The target is a DUF960 domain-containing protein from Lactobacillaceae, or possibly one domain of it: MFQATDKRFATIAVASQLPDALIDALWLIIDHDLQGVFPLKNLLQFSIAANDQNNVQISFDSETTGDQIAIDTQAAYHTSYPETVLAYDDGHSQTILLPSDVDQD

The starting binder is a nanobody, numbered sequentially along its chain: QVQLQESGGGLVQPGGSLRLSCAASGSISSSDDVGWYRQVPGKERELVATILSGGLLLFADSARGRFTISRGNAKNTVYLQMNNLKPEDTAVYYCWSLRRSPGYEETWGQGTQVTVSS

Predicted starting complex, target first:
């Protein structure tokens, strides 16, 4: 799951709400902090929040182990950023998306 | 082809400081990601600090406020300043770089041991 050699995309909703650098950070976290460390499901859930310096913190809670990975950035937090961001691997391509993207039919 | 060599590890008391250096044998572009990962025996490597292409810094939450990452002026050196070291910082520290173009190229150093013990 989530092999770095697969095709990678972001939805329009993600691209309009998150800077490219934070999208790049999500992929790096998947490749080097999650891959091989946790059993990964097809759908991953990340939290975007402000840390105590008002910079973006990206976190992932493993439901299988109960452990948390938290990565701090030096990107200023904006209240317009989504609180929850998902990554989905359908076996052929991988997409960063919002919960609202999943609810679309 | 880039090769990475770490230095600066060693034994330090809790609360102490160390500065790790990573020398690259080839040029590291400003468009490359560079950083430091660490590994405790029996566990997978984990991020400590990285500098992404474009200059965005990432830190493990456990390292934030205590560790600083920088590149040397010559672009072939990456530093990790570690302050207020704790026993849980004991690990092998690896320098790392990623060049996404041309072709995906990931490079790891051989590692330097950091031991925090009284």
């Amino acid at each position: 799951m989530f092999q770095a050699t697969d095709k990678r995309f972001a939805t329009i909703a993600v691209a309009s709400q998150l800077p490219d650098a934070l999208i790049d950070a999500l992929w790096l976290i998947i490749d080097h902090d999650l891959q091989g460390v946790f059993p990964l499901k097809n759908l991953l859930q990340f939290s975007i929040a402000a840390n105590d310096q008002n910079n973006v913190q990206i976190s992932f809670d493993s439901e299988t182990t109960g452990d948390q990975i938290a990565i701090d950035t030096q990107a200023a937090y904006h209240t317009s950023y989504p609180e929850t961001v998902l990554a989905y691997d359908d076996g052929h391509s991988q997409t960063i998306l919002l919960p609202s993207d999943v609810d679309q039919d | 082809q880039v090769q990475l060599q770490e230095s600066g590890g060693g034994l330090v008391q809790p609360g102490g400081s160390l500065r790790l250096s990573c020398a690259a044998s080839g040029s590291i572009s400003s468009s490359d990601d560079v950083g430091w990962y660490r590994q405790v025996p029996g566990k997978e490597r984990e991020l400590v600090a990285t500098i992404l292409s474009g200059g965005l810094l990432l830190f493990a939450d456990s390292a934030r406020g205590r560790f600083t990452i920088s590149r040397g002026n010559a672009k072939n050196t990456v530093y990790l300043q570690m302050n207020n070291l704790k026993p849980e910082d004991t690990a092998v520290y690896y320098c790392w770089s990623l060049r996404r173009s041309p072709g995906y190229e990931e490079t790891w150093g051989q590692g330097t041991q950091v031991t925090v013990s009284s």

All structures and binding effects here are computed predictions, and none has been measured.

## Mutant 1

The starting design is the first parent, meaning the best design so far. Its Thr50, in CDR2, only grazes target Leu28. What does Thr50 to Met do?

Prediction: A large loss, with no reliable binding pose. The longer methionine may lack room among this parent's side chains, though no contacts confirm that.

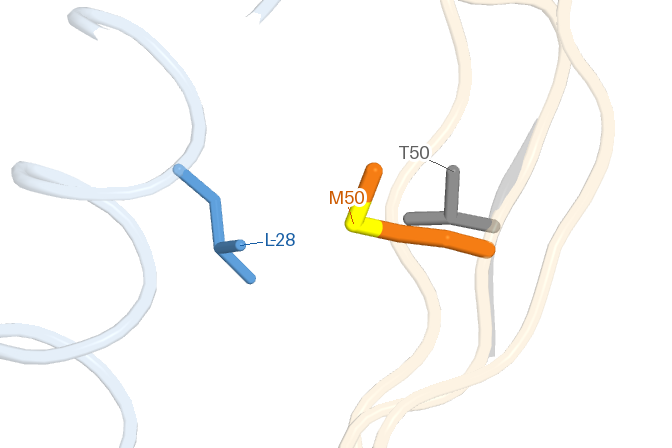
Thr50 to Met beside target Leu28, with the old side chain gray, the new one orange and target residues blue. These views use one predicted model apiece and draw its polar contacts as dashes; the text goes by what most predictions agree on, which may be fewer bonds.

## Mutant 2

Binder Leu58, in CDR2, lies against target Ala25 and Thr73, while Arg100, in CDR3, brushes target Leu28. How does Leu58 to Ile fare together with Arg100 to Ser?

Prediction: The mutant scores below the parent, and its placement is uncertain. One mutation reshapes a packed side chain and the other removes a charge, so either could be responsible.

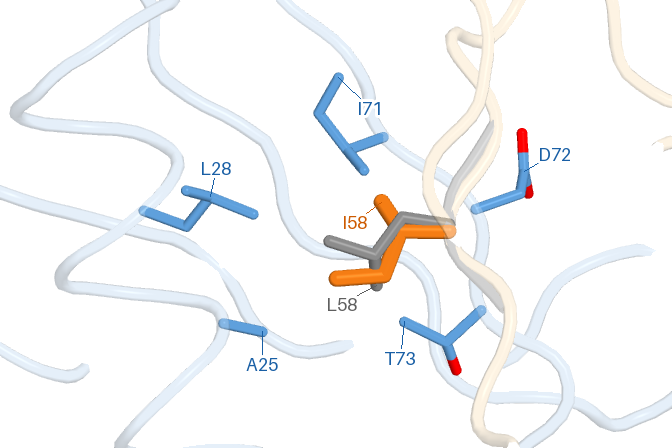
Leu58 to Ile, overlaid on the parent's pose near target Ala25, Ile71 and Thr73.

## Mutant 3

Phe59 in CDR2 shares a backbone hydrogen bond with target Asp72, and Tyr104 in CDR3 skims target His32. What follows from Phe59 to Trp with Tyr104 to Gly?

Prediction: Essentially no change, so the parent stays. Trp59 keeps the backbone bond and rests on target Asp72, Thr73 and Gln74, while Gly104 makes no lasting contact. A larger ring seems tolerated at 59, although the two effects could cancel.

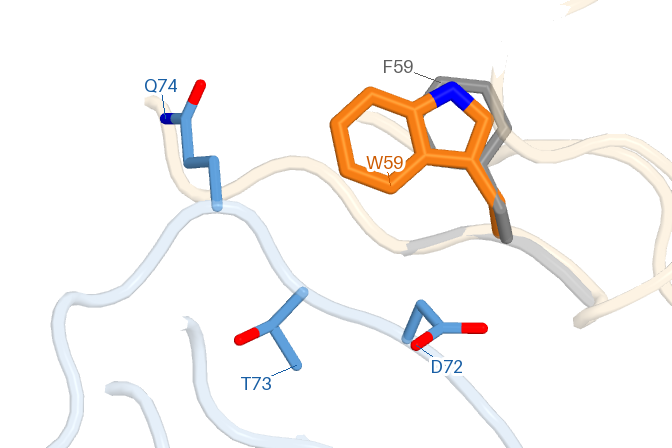
Phe59 to Trp alongside target Asp72, Thr73 and Gln74.

## Mutant 4

Binder Leu58 bridges Ala25 on a target helix and Thr73 on a target strand. What happens with Leu58 to Ile alone?

Prediction: By the model, the mutant is far less likely to bind, and no dependable pose emerges. Isoleucine is just as hydrophobic but branches nearer the backbone, which suggests that this site selects for shape.

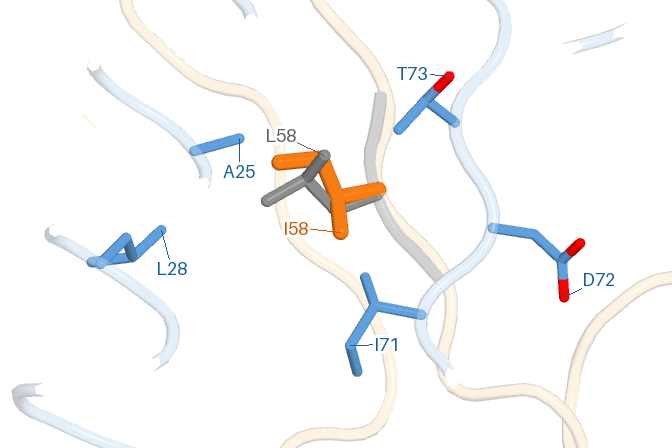
Leu58 to Ile, superimposed on the parent's pose by target Ala25, Leu28 and Thr73.

## Mutant 5

In CDR2, Leu56 contacts target Ala21 and Ala75, and Leu57 leans on target Gln74, hydrogen-bonding with it backbone to backbone. Where do Leu56 to Gly and Leu57 to Phe leave the design?

Prediction: Far below the parent, without a convincing pose. Glycine may give up hydrophobic packing and loosen the loop, but the new ring at 57 could also contribute.

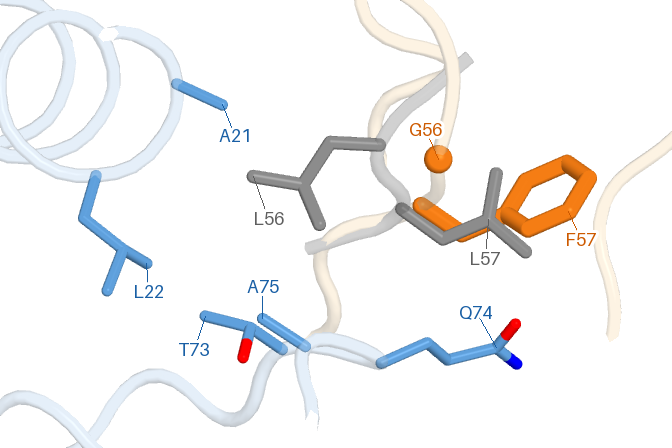
Leu56 to Gly and Leu57 to Phe, laid over the parent's pose near target Ala21, Gln74 and Ala75.

## Mutant 6

Binder Leu56 touches target Ala21 and Ala75, and Glu106 in CDR3 hydrogen-bonds to target His32. What is the effect of Leu56 to Val with Glu106 to Asp?

Prediction: A steep loss, and the model cannot settle on a pose. Each mutation keeps the chemistry but shortens the side chain, so either might fall short of its partner.

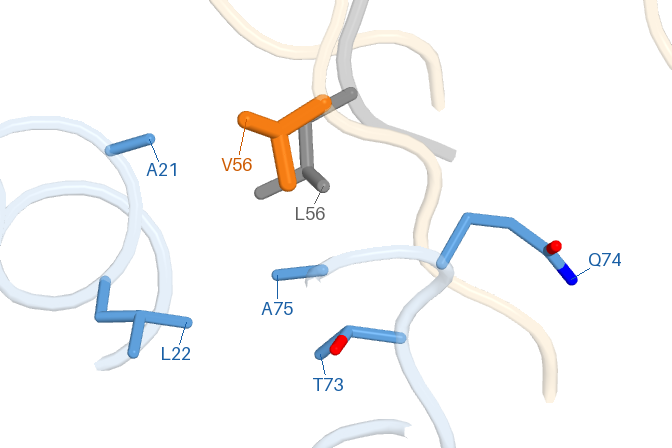
Leu56 to Val near target Ala21, Thr73 and Ala75.

## Mutant 7

Leu52 in CDR2 sits on target Ala25, as does binder Leu58, which also meets target Thr73. How do Leu52 to Ile and Leu58 to Ile score together?

Prediction: Far below the parent, with the pose unresolved. Ile58 alone already gives a large predicted loss, so little can be learned about Ile52.

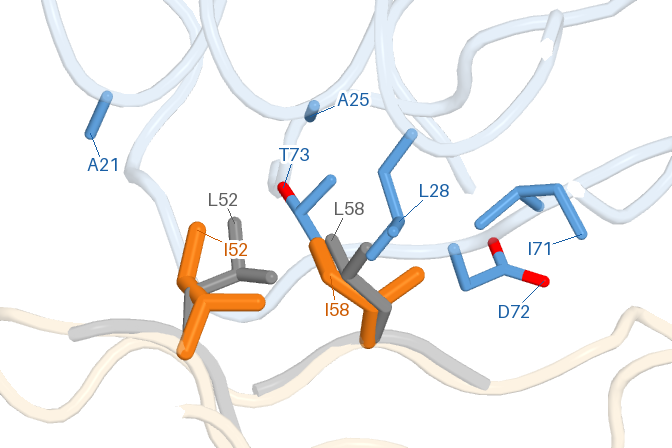
Leu52 to Ile and Leu58 to Ile, overlaid on the parent's pose around target Ala25 and Thr73.

## Mutant 8

Binder Leu56 covers target Ala21 and Ala75, and binder Leu58 covers target Ala25 and Thr73. What comes of Leu56 to His with Leu58 to Tyr?

Prediction: Binding becomes much less likely in the model, which finds no trustworthy pose. Rigid rings with polar atoms may suit these small, mostly nonpolar partners poorly, though the mutations cannot be judged separately.

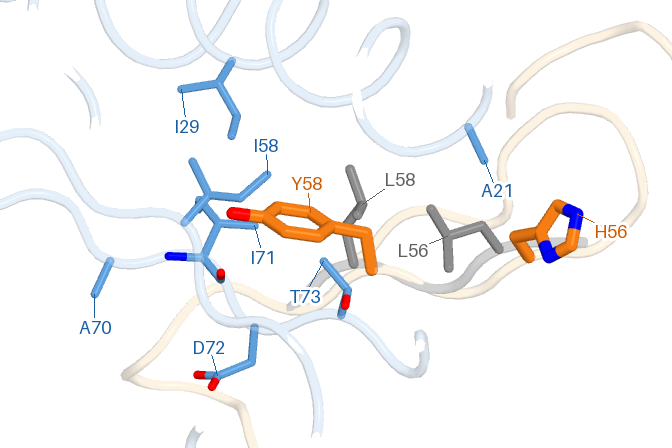
Leu56 to His and Leu58 to Tyr, set on the parent's pose near target Ala21, Ile71 and Thr73.

## Mutant 9

Binder Thr50 lightly touches target Leu28, and binder Leu58 nestles against target Ala25 and Thr73. How does the model respond to Thr50 to Val with Leu58 to Phe?

Prediction: With a large loss and no firm pose. Valine is close to threonine in size, so the ring at 58 is the likelier cause, although neither is isolated.

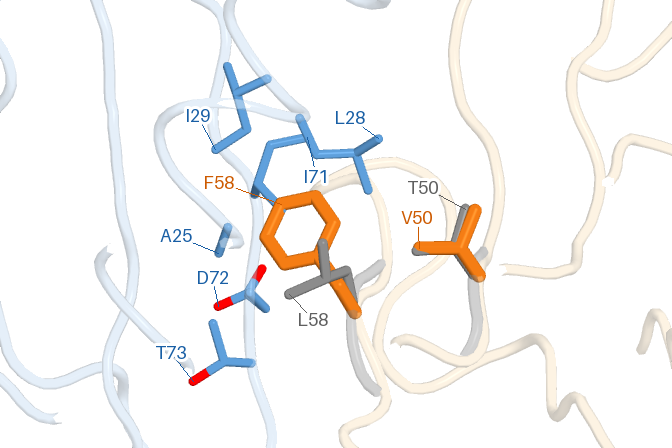
Thr50 to Val and Leu58 to Phe, superimposed on the parent's pose by target Ala25, Leu28 and Thr73.

## Mutant 10

In CDR3, Trp96 presses on target Leu28 and Glu106 hydrogen-bonds to target His32. What do Trp96 to Ile and Glu106 to Thr bring?

Prediction: A gain, and this mutant becomes the parent. Both new side chains pack against target His32, and Thr106 retains the hydrogen bond. Binder Asp33 now reaches target Leu28, and binder Tyr37 takes over from binder Leu47 in hydrogen-bonding to target Asp33. The smaller pair may let this target helix sit more snugly, with the credit undivided.

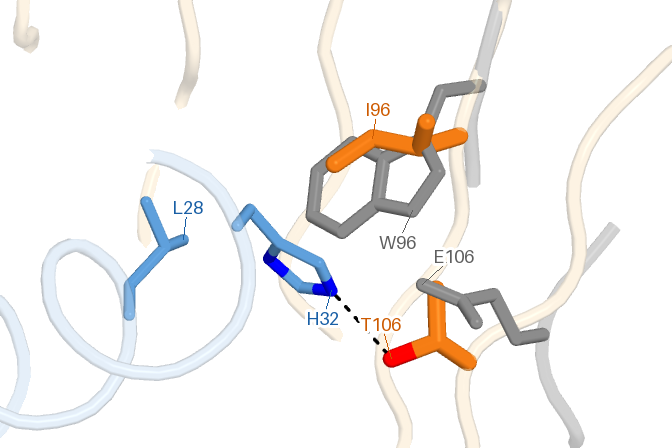
Trp96 to Ile and Glu106 to Thr with target Leu28 and His32.

## Mutant 11

In the parent carrying Ile96 and Thr106, binder Thr50 still makes only slight contact with target Leu28. What does Thr50 to Met do here?

Prediction: It scores above the parent and is carried forward. Met50 packs on target Leu28, while binder Asp33 loses that contact. The same mutation gives a large predicted loss in mutant 1, so context matters: removing bulky Trp96 plausibly frees the space methionine needs.

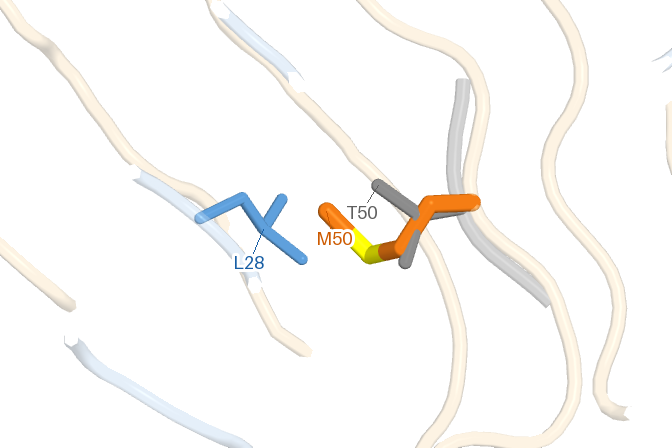
Thr50 to Met next to target Leu28.

## Mutant 12

Binder Phe59 now lies on target Gln74 besides its backbone bond to target Asp72, and binder Ile96 contacts target His32. How do Phe59 to Leu and Ile96 to Leu compare with the parent?

Prediction: They score below it. The backbone bond survives, but Leu59 leaves target Gln74 and Leu96 has no steady partner. Poorer packing at either site could explain the drop.

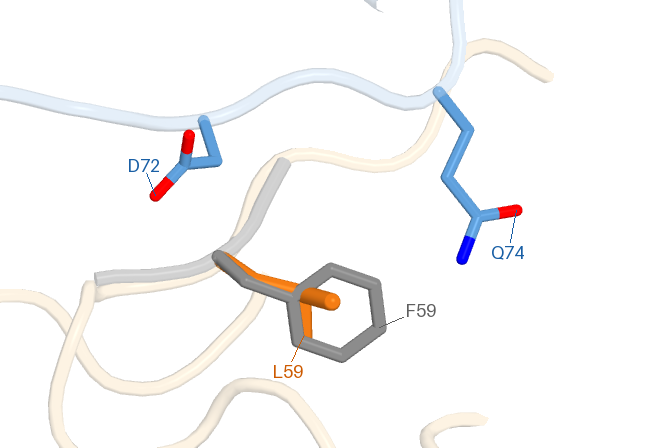
Phe59 to Leu beside target Asp72 and Gln74.

## Mutant 13

Binder Leu52 rests on Asp24 and Ala25 of the target helix. What results from Leu52 to Asn?

Prediction: A large loss. Asn52 hydrogen-bonds to the backbone of target Ala21, and binder Ser53 to target Asp24. However, the leucine's packing disappears, as does that of binder Leu58 on target Thr73. New hydrogen bonds apparently cannot replace nonpolar cover here, perhaps because polar groups must shed water to form them.

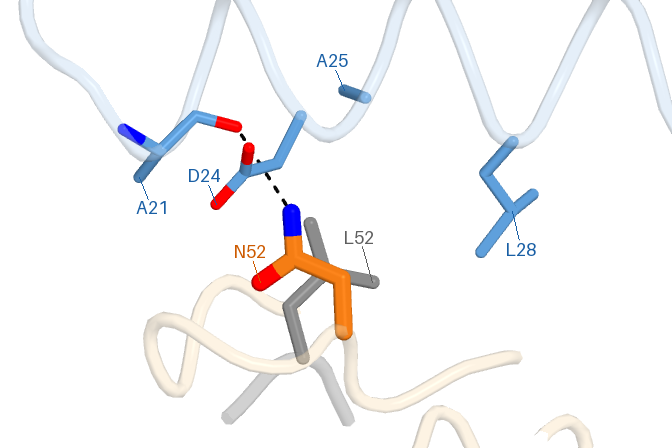
Leu52 to Asn among target Ala21, Asp24 and Ala25.

## Mutant 14

Binder Tyr104 now touches target Ala4, and binder Thr106 both packs against and hydrogen-bonds to target His32. What about Tyr104 to Arg with Thr106 to Glu?

Prediction: The mutant is about level with the parent, which is retained. Arg104 forms a salt bridge with target Asp31 but also nears the positive target Arg8, and Glu106 hardly reaches target His32. Attraction, repulsion and lost contact may balance.

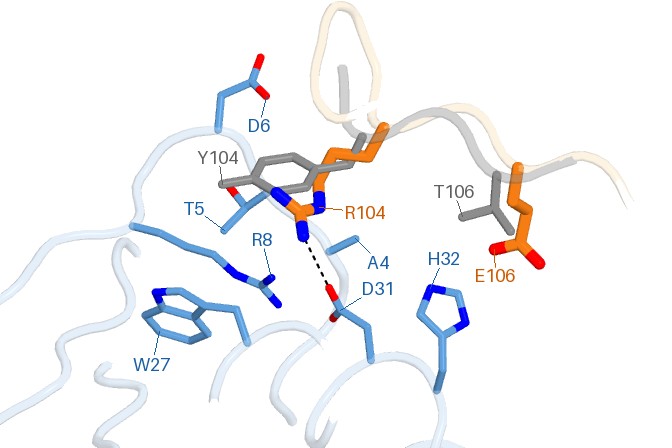
Tyr104 to Arg and Thr106 to Glu near target Arg8, Asp31 and His32.

## Mutant 15

Binder Phe59 pairs its backbone with target Asp72 and lays its ring on target Gln74. What does Phe59 to Met do by itself?

Prediction: The mutant is less likely to bind, by the model. The backbone bond remains, but the packing on target Gln74 goes, along with binder Thr106's hydrogen bond to target His32. Taken with the Trp and Leu mutants, this suggests a preference for an aromatic ring at 59.

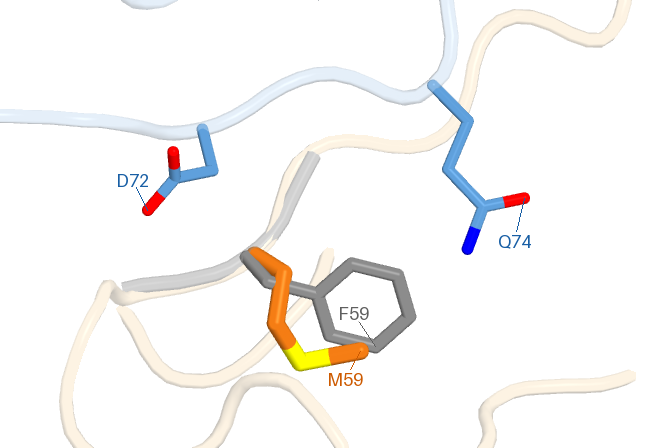
Phe59 to Met by target Asp72 and Gln74.

## Mutant 16

Binder Leu52 contacts target Asp24 and Ala25, and binder Leu58 contacts target Ala25 and Thr73. How does Leu52 to Phe fare with Leu58 to Glu?

Prediction: It scores far below the parent and has no credible pose. Burying a charge at 58 is probably costly, and the ring at 52 may add crowding.

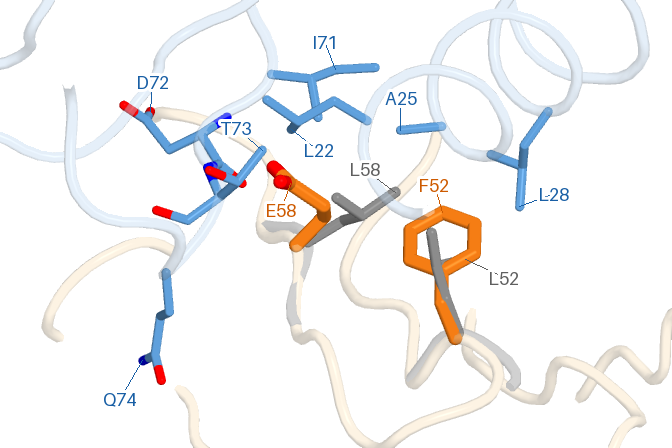
Leu52 to Phe and Leu58 to Glu, laid over the parent's pose around target Ala25, Ile71 and Thr73.

## Mutant 17

Binder Leu57 meets target Gln74 through packing and a backbone hydrogen bond, while Leu98 in CDR3 grazes target Leu28 and His32. What follows from Leu57 to Glu with Leu98 to Thr?

Prediction: A gain, making this the new parent. Glu57 preserves both contacts with target Gln74, and Thr98 hydrogen-bonds to target His32 as binder Thr106 stops doing so. Binder Leu52 and Leu58 extend to target Leu28 and Ile71, respectively, though binder Phe59 leaves target Gln74. The hydroxyl at 98 may suit histidine better than leucine does, but neither mutation is tested alone.

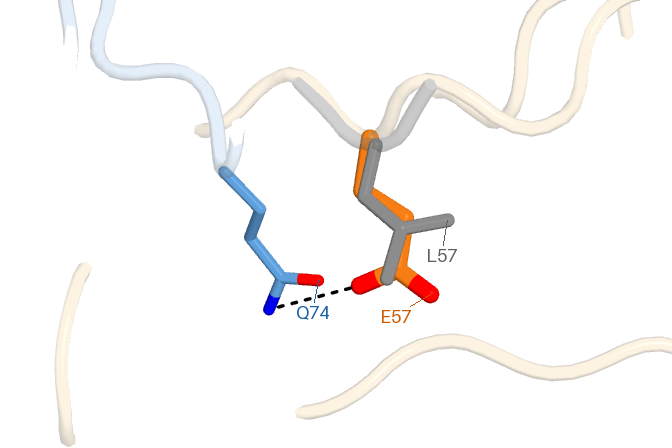
Leu57 to Glu against target Gln74.

## Mutant 18

In CDR3, Arg100 now packs on target Asp24 and forms a salt bridge with it, while Ser101 has no regular partner. What is the effect of Arg100 to Lys with Ser101 to Leu?

Prediction: A loss, so the parent stands. Lys100 keeps the salt bridge without the packing, and Leu101 finds no steady contact. Arginine's broad, flat tip may fit better, or an exposed leucine may be a liability.

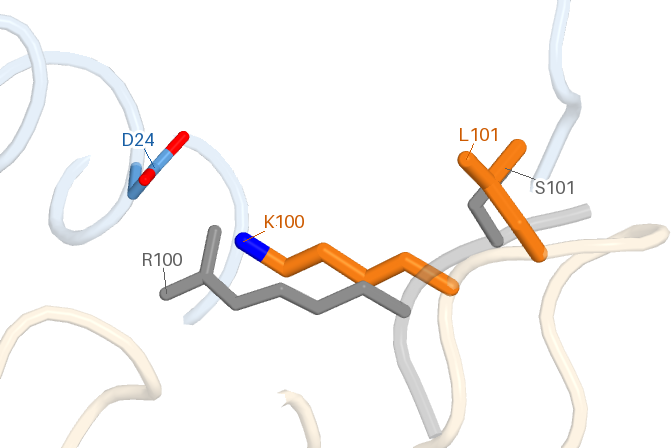
Arg100 to Lys and Ser101 to Leu near target Asp24.

## The final design

Mutant 17 is the best overall, scoring far above the start with a confidently predicted interface. It carries Thr50 to Met, Leu57 to Glu, Trp96 to Ile, Leu98 to Thr and Glu106 to Thr.

Final sequence: QVQLQESGGGLVQPGGSLRLSCAASGSISSSDDVGWYRQVPGKERELVAMILSGGLELFADSARGRFTISRGNAKNTVYLQMNNLKPEDTAVYYCISTRRSPGYETTWGQGTQVTVSS

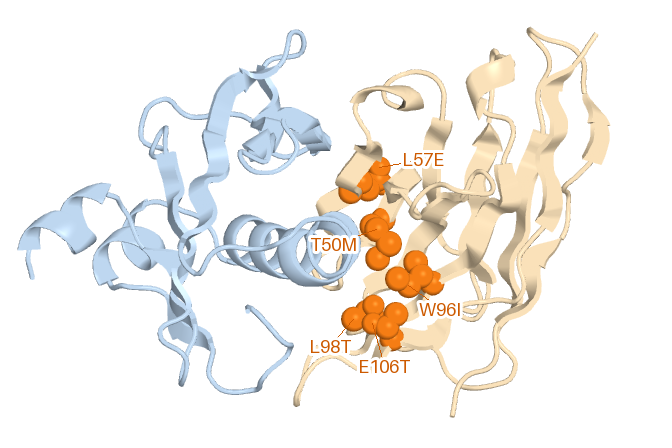
The final complex, with the target pale blue, the binder pale orange and side chains that differ from the start as orange spheres.

## What the target wants

The predictions favor leucines at binder positions 52, 56 and 58, covering target Ala21, Ala25, Leu28, Ile71, Thr73 and Ala75. The evidence is clearest at 52 and 58, since 56 only changes in pairs. Binder positions 57 and 59 pair their backbones with target Gln74 and Asp72; 57 accepts glutamate, while 59 prefers an aromatic ring.

Around target His32, the model favors compact Ile96, Thr98 and Thr106, and it rewards Met50 on target Leu28 once Ile96 and Thr106 are present. The best design also keeps salt bridges from binder Arg100 to target Asp24 and from framework Arg64 to target Asp52 and Asp72.

The predictions argue against trading the leucines' packing for polar contacts, replacing Leu58 even with isoleucine, and adding methionine at 50 while Trp96 and Glu106 remain.